# Reading substitutions in a minibinder for a DUF2017 protein

The target is a DUF2017 domain-containing protein from Corynebacterium hadale.

Target sequence: MLSASDKNSVAGVSTESEPLADDVVSGPLPIYVSVPAGEYSSLLSADTETRADAMFDVMEEETYPVADIDKLHAATHRVLVELVGEDAATAIVYGGADLDPQQETDGLRGNDPGDVDKLSSLLADVDLGTLEDSLAVGELAGIYAAAAKRGDAIAVLMN

Starting binder sequence: NIDYDDFSSPQEFVDYFVENVVGGFYGFYLIRKALRENGISAEERKKAFKSFRKKFKAKKAAQQ

The two are predicted to dock like this:
């Protein structure tokens, strides 16, 4: 006779609750910070360690817009590669310039104000009606359009 | 799992993260998001983060 431990507690008995999205799994998610042009220039002038400290200053003050697109970044990037080309897609989703080449922070990239304006225009030309709802192209278009209107740069923070 | 309700203040919550979990931009963003989701005011978050930044720099210096 088999023991009562033949329970399949893993399958079908639990609620449909999955591991939380904020589980301790450290998957990188891009975070978009709209940065005034003067502050962005100051970041570029600093050495890598000082630049990281300056970005913590920006985040701590909570005065600049911050957004994310959750886990949609990879799928959105793949689609944008087909729509606007690989270089523009990478600049939009992950940032065009590497601001932390020594990997002091796991990822700090950015787009200067001129690039933000250009990328905003590219996104504005995308026909959102042809895209799946599970993509974040519209969200990115909104982020970039708002930054372009302010004349801001966008810093893209990974991990 | 970390439950914000187990801490007596936002400062304690932030200090726990500095000591135990994360020190990068993503970790900072997650702590900020958790405090906002639990109704902690921007003023109280700012106070807590001043200590976070000081302790984070000290922790990084100790790691060399």
């Amino acid at each position: 006779m088999l023991s009562a431990s033949d329970k399949n507690s893993v399958a079908g008995v639990s609620t449909e609750s999955e591991p939380l999205a904020d589980d301790v799994v450290s998957g990188p998610l891009p975070i978009y910070v709209s940065v005034p042009a003067g502050e962005y220039s100051s970041l570029l002038s600093a050495d890598t360690e000082t630049r990281a400290d300056a970005m913590f200053d920006v985040m701590e003050e909570e005065t600049y817009p911050v957004a994310d697109i959750d886990k949609l970044h990879a799928a959105t990037h793949r689609v944008l590669v087909e729509l606007v080309g690989e270089d523009a897609a990478t600049a939009i989703v992950y940032g065009g310039a590497d601001l932390d080449p020594q990997q002091e922070t796991d990822g700090l990239r950015g787009n200067d104000p001129g690039d933000v304006d250009k990328l905003s225009s590219l996104l504005a030309d995308v026909d959102l009606g042809t895209l799946e709802d599970s993509l974040a192209v519209g969200e990115l278009a909104g982020i970039y359009a708002a930054a372009a209107k302010r004349g801001d740069a966008i810093a893209v923070l990974m991990n | 799992n970390i439950d914000y309700d187990d801490f007596s203040s936002p400062q304690e919550f932030v200090d726990y993260f500095v000591e135990n979990v994360v020190g990068g931009f993503y970790g900072f963003y997650l702590i900020r998001k958790a405090l906002r989701e639990n109704g902690i005011s921007a003023e109280e978050r700012k106070k807590a983060f001043k200590s976070f930044r000081k302790k984070f720099k000290a922790k990084k210096a100790a790691q060399q």

All structures and binding changes described here are computational predictions, not experimental observations.

## 1. Y26→F + R32→Q

Would Y26→F + R32→Q, both in the binder's second helix, help or hurt the predicted interaction with the target?

Neither, really. The substitutions remove a hydroxyl and a positive charge, but neither the starting design nor the mutant can be placed reliably on the target, so there are no contacts to compare. The starting design remains the template, meaning the best design so far, on which the next mutant is built.

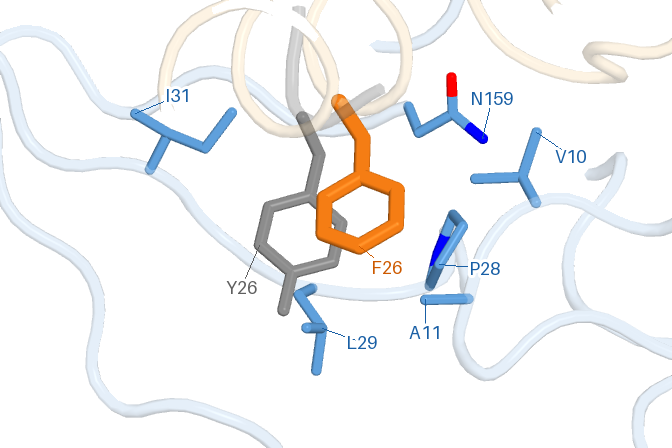
Y26→F (old side chain gray, new orange) near target P28, L29, I31 and N159 (blue), with the old binder laid onto the new pose. Dashes in these pictures mark polar contacts in a single prediction; some don't hold up in repeat predictions, and the text doesn't count them.

## 2. E19→K

Does E19→K, in the binder's first helix, make it bind the target better in the model?

Yes, predicted binding goes up. The binder now settles into a defined pose, although K19 has no consistent contact with the target. Swapping a negative charge for a positive one may suit this acidic target or steady the binder's own fold, but the contacts do not say. The mutant becomes the template.

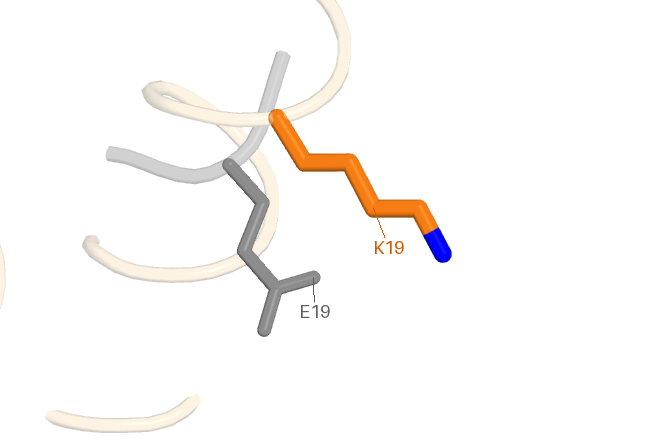
E19→K, with no target residue close enough to be drawn.

## 3. A42→L + R53→Y

What does A42→L + R53→Y, both in the binder's third helix, do to predicted affinity?

It reduces it sharply, and the pose becomes uncertain. In the template, A42 rests against target E62. Binder R53 forms salt bridges with target D53, D57 and E60, hydrogen-bonds to the D53 backbone and lies against F56. Tyrosine cannot supply a positive charge to that acidic cluster, which is a plausible cause, though the bulkier L42 could also contribute. Neither substitution is kept.

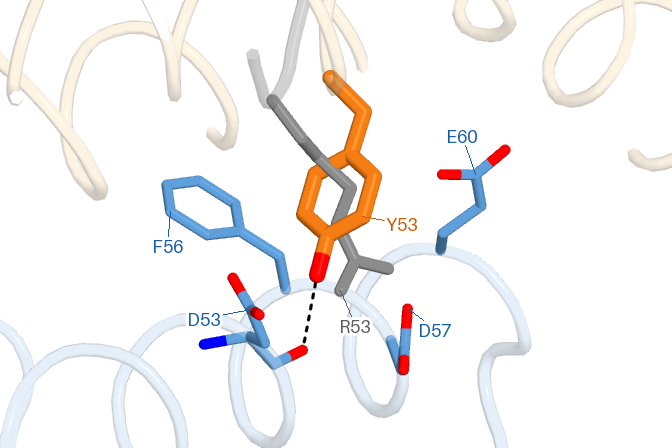
R53→Y with target D53, F56, D57 and E60.

## 4. F25→Y

What is the net effect on modelled binding when the template takes F25→Y in its second helix?

A net loss. Binder F25 sits among target M55, F56, M59, T105, L157 and N159, a largely hydrophobic pocket, whereas the mutant has no dependable placement. The added hydroxyl probably crowds the pocket or is buried without a good partner. F25 stays.

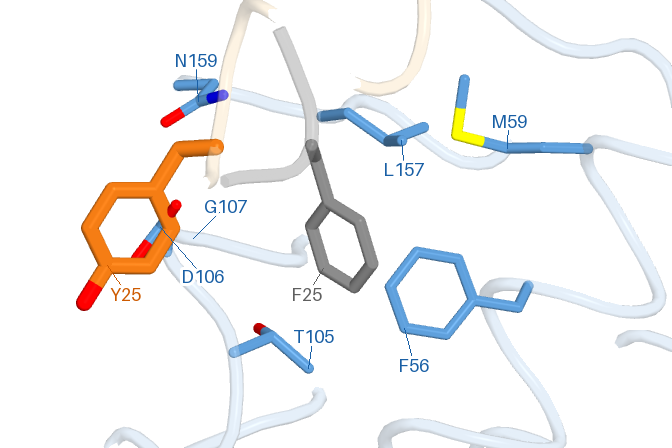
F25→Y laid onto the earlier design's pose, with target F56, M59, T105, L157 and N159.

## 5. F25→L

Is F25→L predicted to be a gain-of-affinity substitution?

No, computed affinity falls steeply, and the binder again loses its defined pose. Leucine is hydrophobic but smaller and branched, so it probably cannot fill the space that the flat ring occupies between target M55, F56, M59 and L157. Together with the tyrosine result, this suggests that shape matters here as well as hydrophobicity. The template is unchanged.

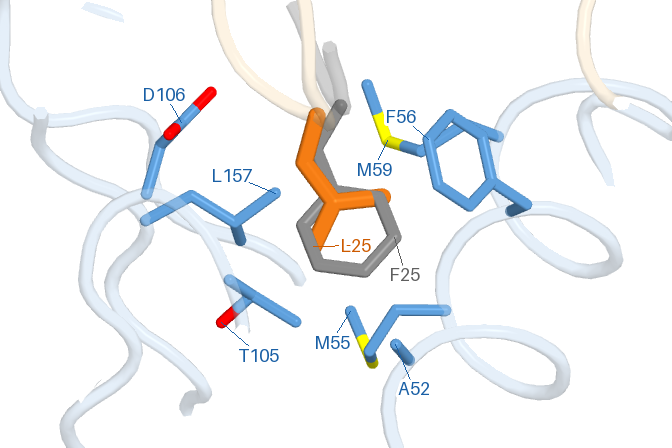
F25→L with target A52, M55, F56, M59 and L157.

## 6. F49→Y

What is the expected binding outcome of F49→Y, in the binder's third helix?

Probably improved binding. F49 only grazes target E60, while Y49 lies against E60 and E62 and hydrogen-bonds to E62. The hydroxyl that fared poorly at position 25 finds a carboxylate partner here, which likely explains the gain.

The pose also shifts. Binder F25 reaches target A52, and binder R32 trades its salt bridge with E62 for packing against E62 and V66. Binder Y29 and F52 lose contact with target M59 and F56, respectively. This mutant is the new template.

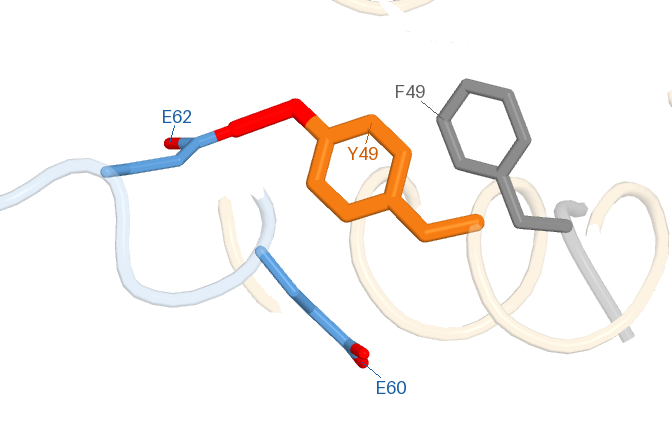
F49→Y with target E60 and E62, the old binder laid onto the new pose.

## 7. F25→D + F28→Q

Would F25→D + F28→Q, both in the binder's second helix, help or hurt predicted binding?

They hurt badly, leaving no trustworthy pose. In the template, F25 fills the pocket that includes target A52, M55, F56, L108 and L157, while binder F28 covers target F56, M59 and E60. Replacing both rings with polar groups presumably strips away the hydrophobic center of the interface, and aspartate adds the cost of burying a charge. The share due to each substitution is unknown, and both are dropped.

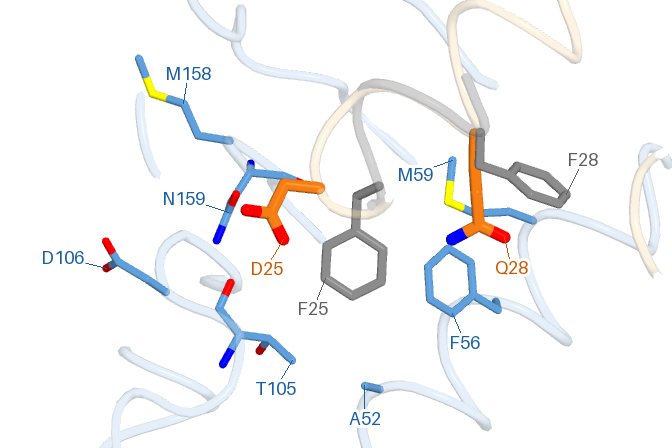
F25→D + F28→Q laid onto the earlier design's pose, with target A52, F56, M59, T105 and N159.

## 8. V22→T + G23→N

Does V22→T + G23→N, in the loop before the binder's second helix, improve modelled binding?

Yes, it goes up greatly. V22 and G23 only brush target N159. In the mutant, T22 lightly touches target D106, while N23 nestles against D106 and N159 and hydrogen-bonds to the backbones of D106 and M158. As the pose shifts, binder F25 gains contact with target M59. Binder F25 and Y26 give up their backbone hydrogen bonds to N159, and R32 leaves target V66.

The asparagine's new bonds are an appealing explanation, but the substitutions arrive together and neither can take sole credit. Both enter the template.

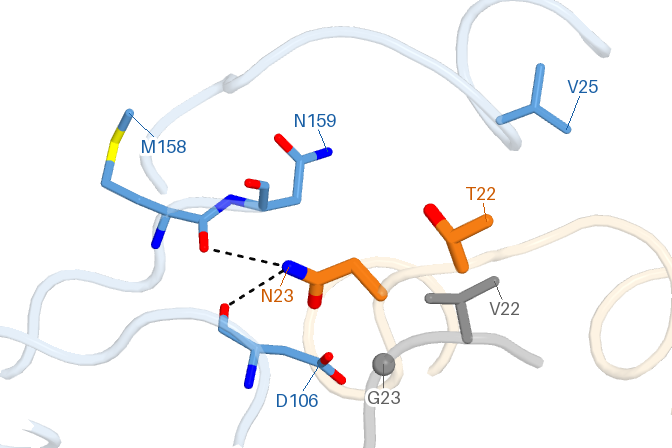
V22→T + G23→N with target V25, D106, M158 and N159.

## 9. Y26→W

What does Y26→W, in the binder's second helix, do to computed affinity?

It reduces it. Y26 rests against N159 at the end of the target chain, whereas W26 lies against target L29 and I31. Binder Y16 and R32 pick up target L20 and V66, respectively, but binder R36 loses its packing against E62. The new hydrophobic contacts apparently do not make up for those surrendered. Y26 is retained.

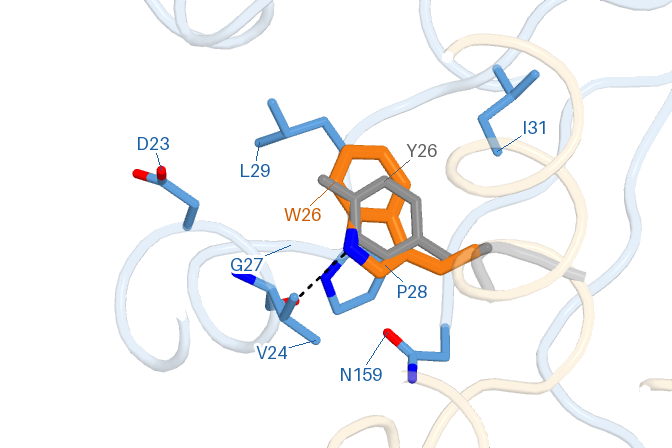
Y26→W with target P28, L29, I31 and N159.

## 10. N23→R

What is the net effect on predicted binding of giving the template N23→R in its loop?

A large net loss, with the pose no longer well defined. The short amide of N23 bonds to the target backbone at D106 and M158. Arginine might seem a good match for the acidic D106, but it is probably too long to reproduce that close fit. N23 stays.

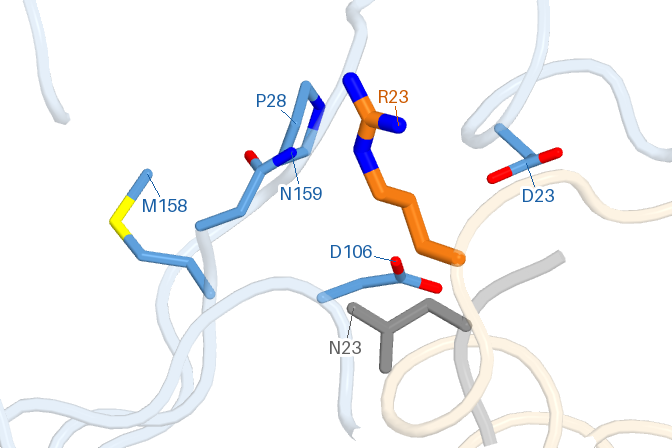
N23→R with target D23, P28, D106, M158 and N159.

## 11. Y26→W + R32→Q

Is Y26→W + R32→Q a gain-of-affinity pair in the model?

No, it reduces predicted affinity. W26 again leaves target N159, this time for G27, P28, L29 and I31. Binder Q32 preserves the arginine's hydrogen bond to the target M59 backbone and replaces packing against E62 with a hydrogen bond. The pose moves, separating binder F25 from M59 and breaking the salt bridge between binder K57 and target E49. Y26→W alone is already unfavorable, so glutamine offers no evident rescue. The template stands.

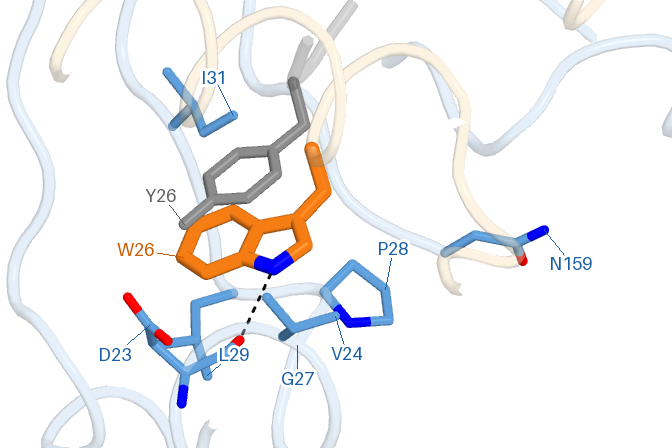
Y26→W in this double mutant, with target G27, P28, L29, I31 and N159.

## 12. N1→S + Y26→W

What is the expected binding outcome of N1→S + Y26→W?

Probably much diminished binding. At the binder's N-terminus, N1 skims target D23, and S1 skims A21 and D23. W26 exchanges target N159 for G27, P28, L29 and I31, and hydrogen-bonds to the D23 backbone. Binder L30 also meets D23 and binder K60 forms a salt bridge with target D106, while R36 loses its packing against E62. These contacts do not explain why the loss exceeds that of Y26→W alone. Neither substitution is carried forward.

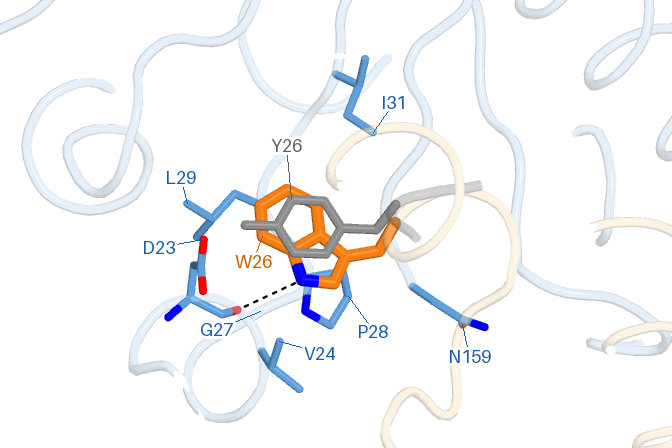
Y26→W in the mutant that also carries N1→S, with target D23, G27, P28, L29 and I31.

## 13. R53→K

Would R53→K, in the binder's third helix, help or hurt the modelled interaction?

It hurts considerably. K53 keeps the contact with target F56 and the salt bridge to D57, but loses the salt bridge to E60 and the hydrogen bond to the D53 backbone. In the shifted pose, binder Y16 reaches target L20, and R32 reaches V66 and the Y64 backbone. Charge alone seems insufficient: arginine's broad guanidinium group can engage several partners in a way that lysine's amine and, presumably, tyrosine's hydroxyl cannot. R53 remains.

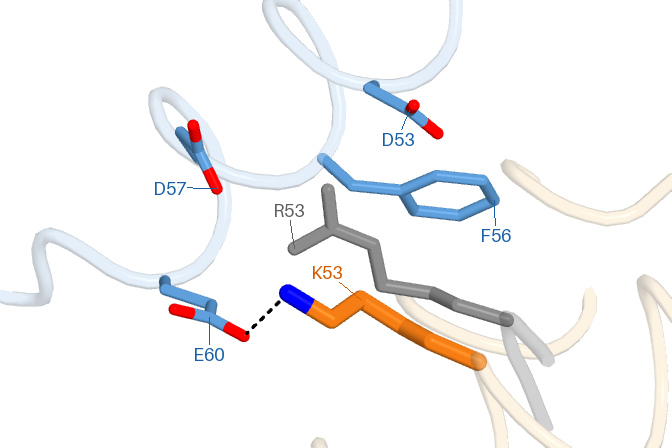
R53→K with target D53, F56, D57 and E60.

## 14. R32→W

Does R32→W, in the binder's second helix, strengthen predicted binding?

No, the mutant is predicted to bind worse. Like arginine, W32 hydrogen-bonds to the target M59 backbone and touches E62, and it adds packing against M59 and V66. The pose shifts, however: binder F25 loses M59 and gains target G107, while Y26 gains target V25 and P28. The bulky ring may disturb the seating of F25, and it removes a positive charge beside E62. The template keeps R32.

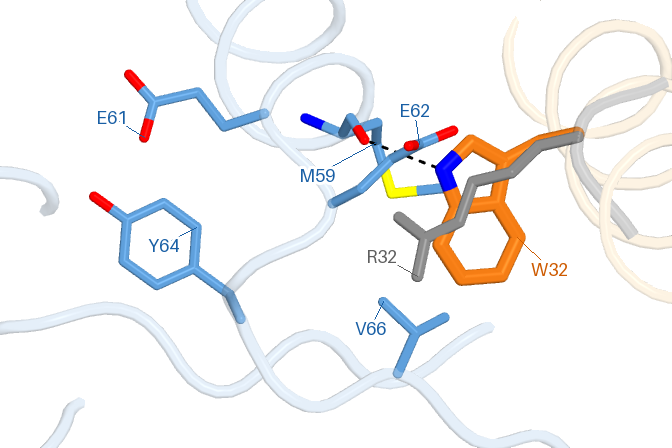
R32→W with target M59, E61, E62, Y64 and V66.

## 15. V21→S + Y26→W

What does V21→S + Y26→W do to predicted affinity?

It lowers it greatly. Binder V21, in the loop, has no persistent target contact, and S21 just grazes target V24. W26 abandons target N159 for L29, I31 and a hydrogen bond to the D23 backbone. Binder Y16 and N20 gain target L20 and V24, respectively, and R36 again loses its packing against E62. Valine may help shape the loop, but the contacts leave the extra loss over Y26→W alone unexplained. Both substitutions are discarded.

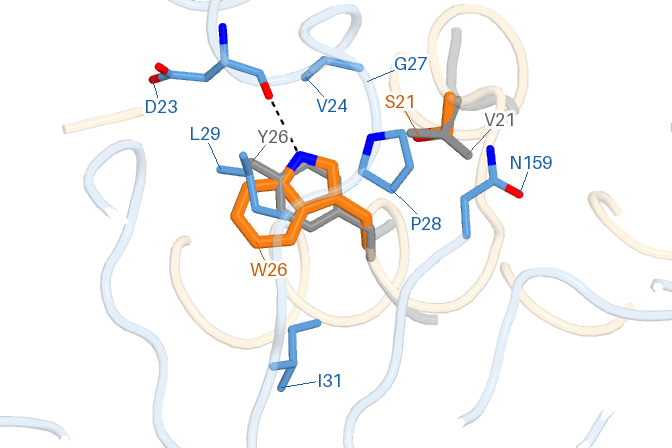
V21→S + Y26→W with target D23, V24, L29, I31 and N159.

## 16. Y26→H

What is the net effect on computed binding when the template takes Y26→H?

A net loss. H26 moves from target N159 to L29 and I31, binder R32 gains target V66, and R36 loses its packing against E62. A smaller ring thus behaves much like tryptophan, suggesting that the problem is losing tyrosine's particular fit rather than simply adding bulk. Y26 stays.

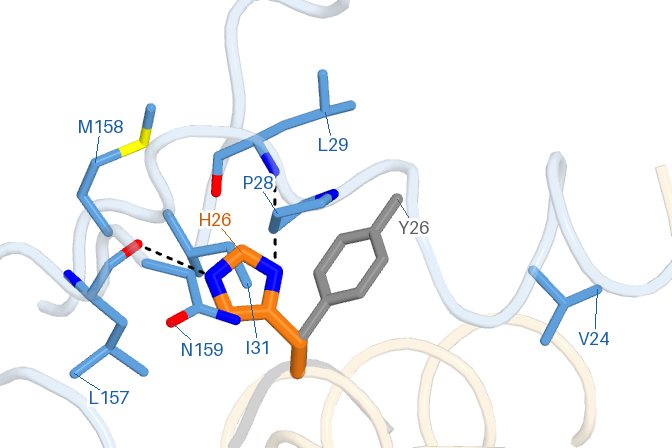
Y26→H with target P28, L29, I31, M158 and N159.

## What the target wants from a binder

The best design is mutant 8, which carries E19→K, V22→T, G23→N and F49→Y. Its predicted binding is far better than that of the starting design, and its interface is modelled with confidence.

Final binder sequence: NIDYDDFSSPQEFVDYFVKNVTNGFYGFYLIRKALRENGISAEERKKAYKSFRKKFKAKKAAQQ

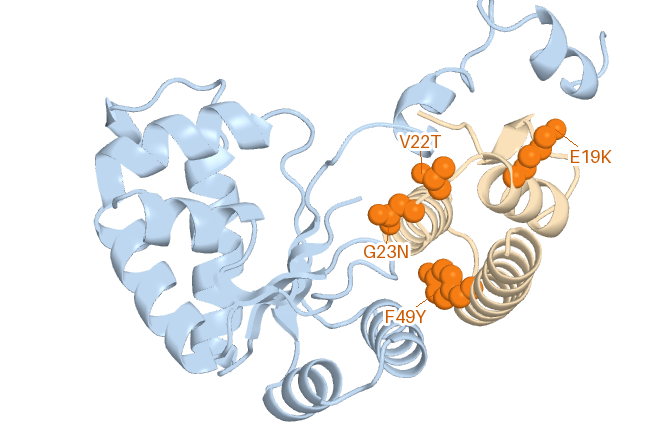
The final complex, with the target pale blue, the binder pale orange and the side chains that differ from the start as orange spheres.

The predictions favor an aromatic center. Binder F25 fits among target A52, M55, F56, M59 and L157, with F28 and F52 also covering F56. At one edge, they favor a short amide at binder position 23, introduced together with T22, that bonds to the target backbone at D106 and M158. Tyrosine at binder position 26 is preferred beside target N159.

The acidic rim favors positive charges and hydrogen-bond donors. Binder R53 bridges target D57 and E60, Y49 bonds to E62, and R32 bonds to the M59 backbone. Binder R36 and R45 pair with E62, K57 with target E49 and D53, and Y29 with D68, though these positions are untested by substitution. K19 is favored without any steady contact.

The predictions argue against polar or smaller side chains at binder position 25, arginine at 23, tryptophan or histidine at 26, tryptophan at 32, and even the conservative lysine at 53. Extra contacts are no guarantee of better modelled binding when they come at the expense of these close fits.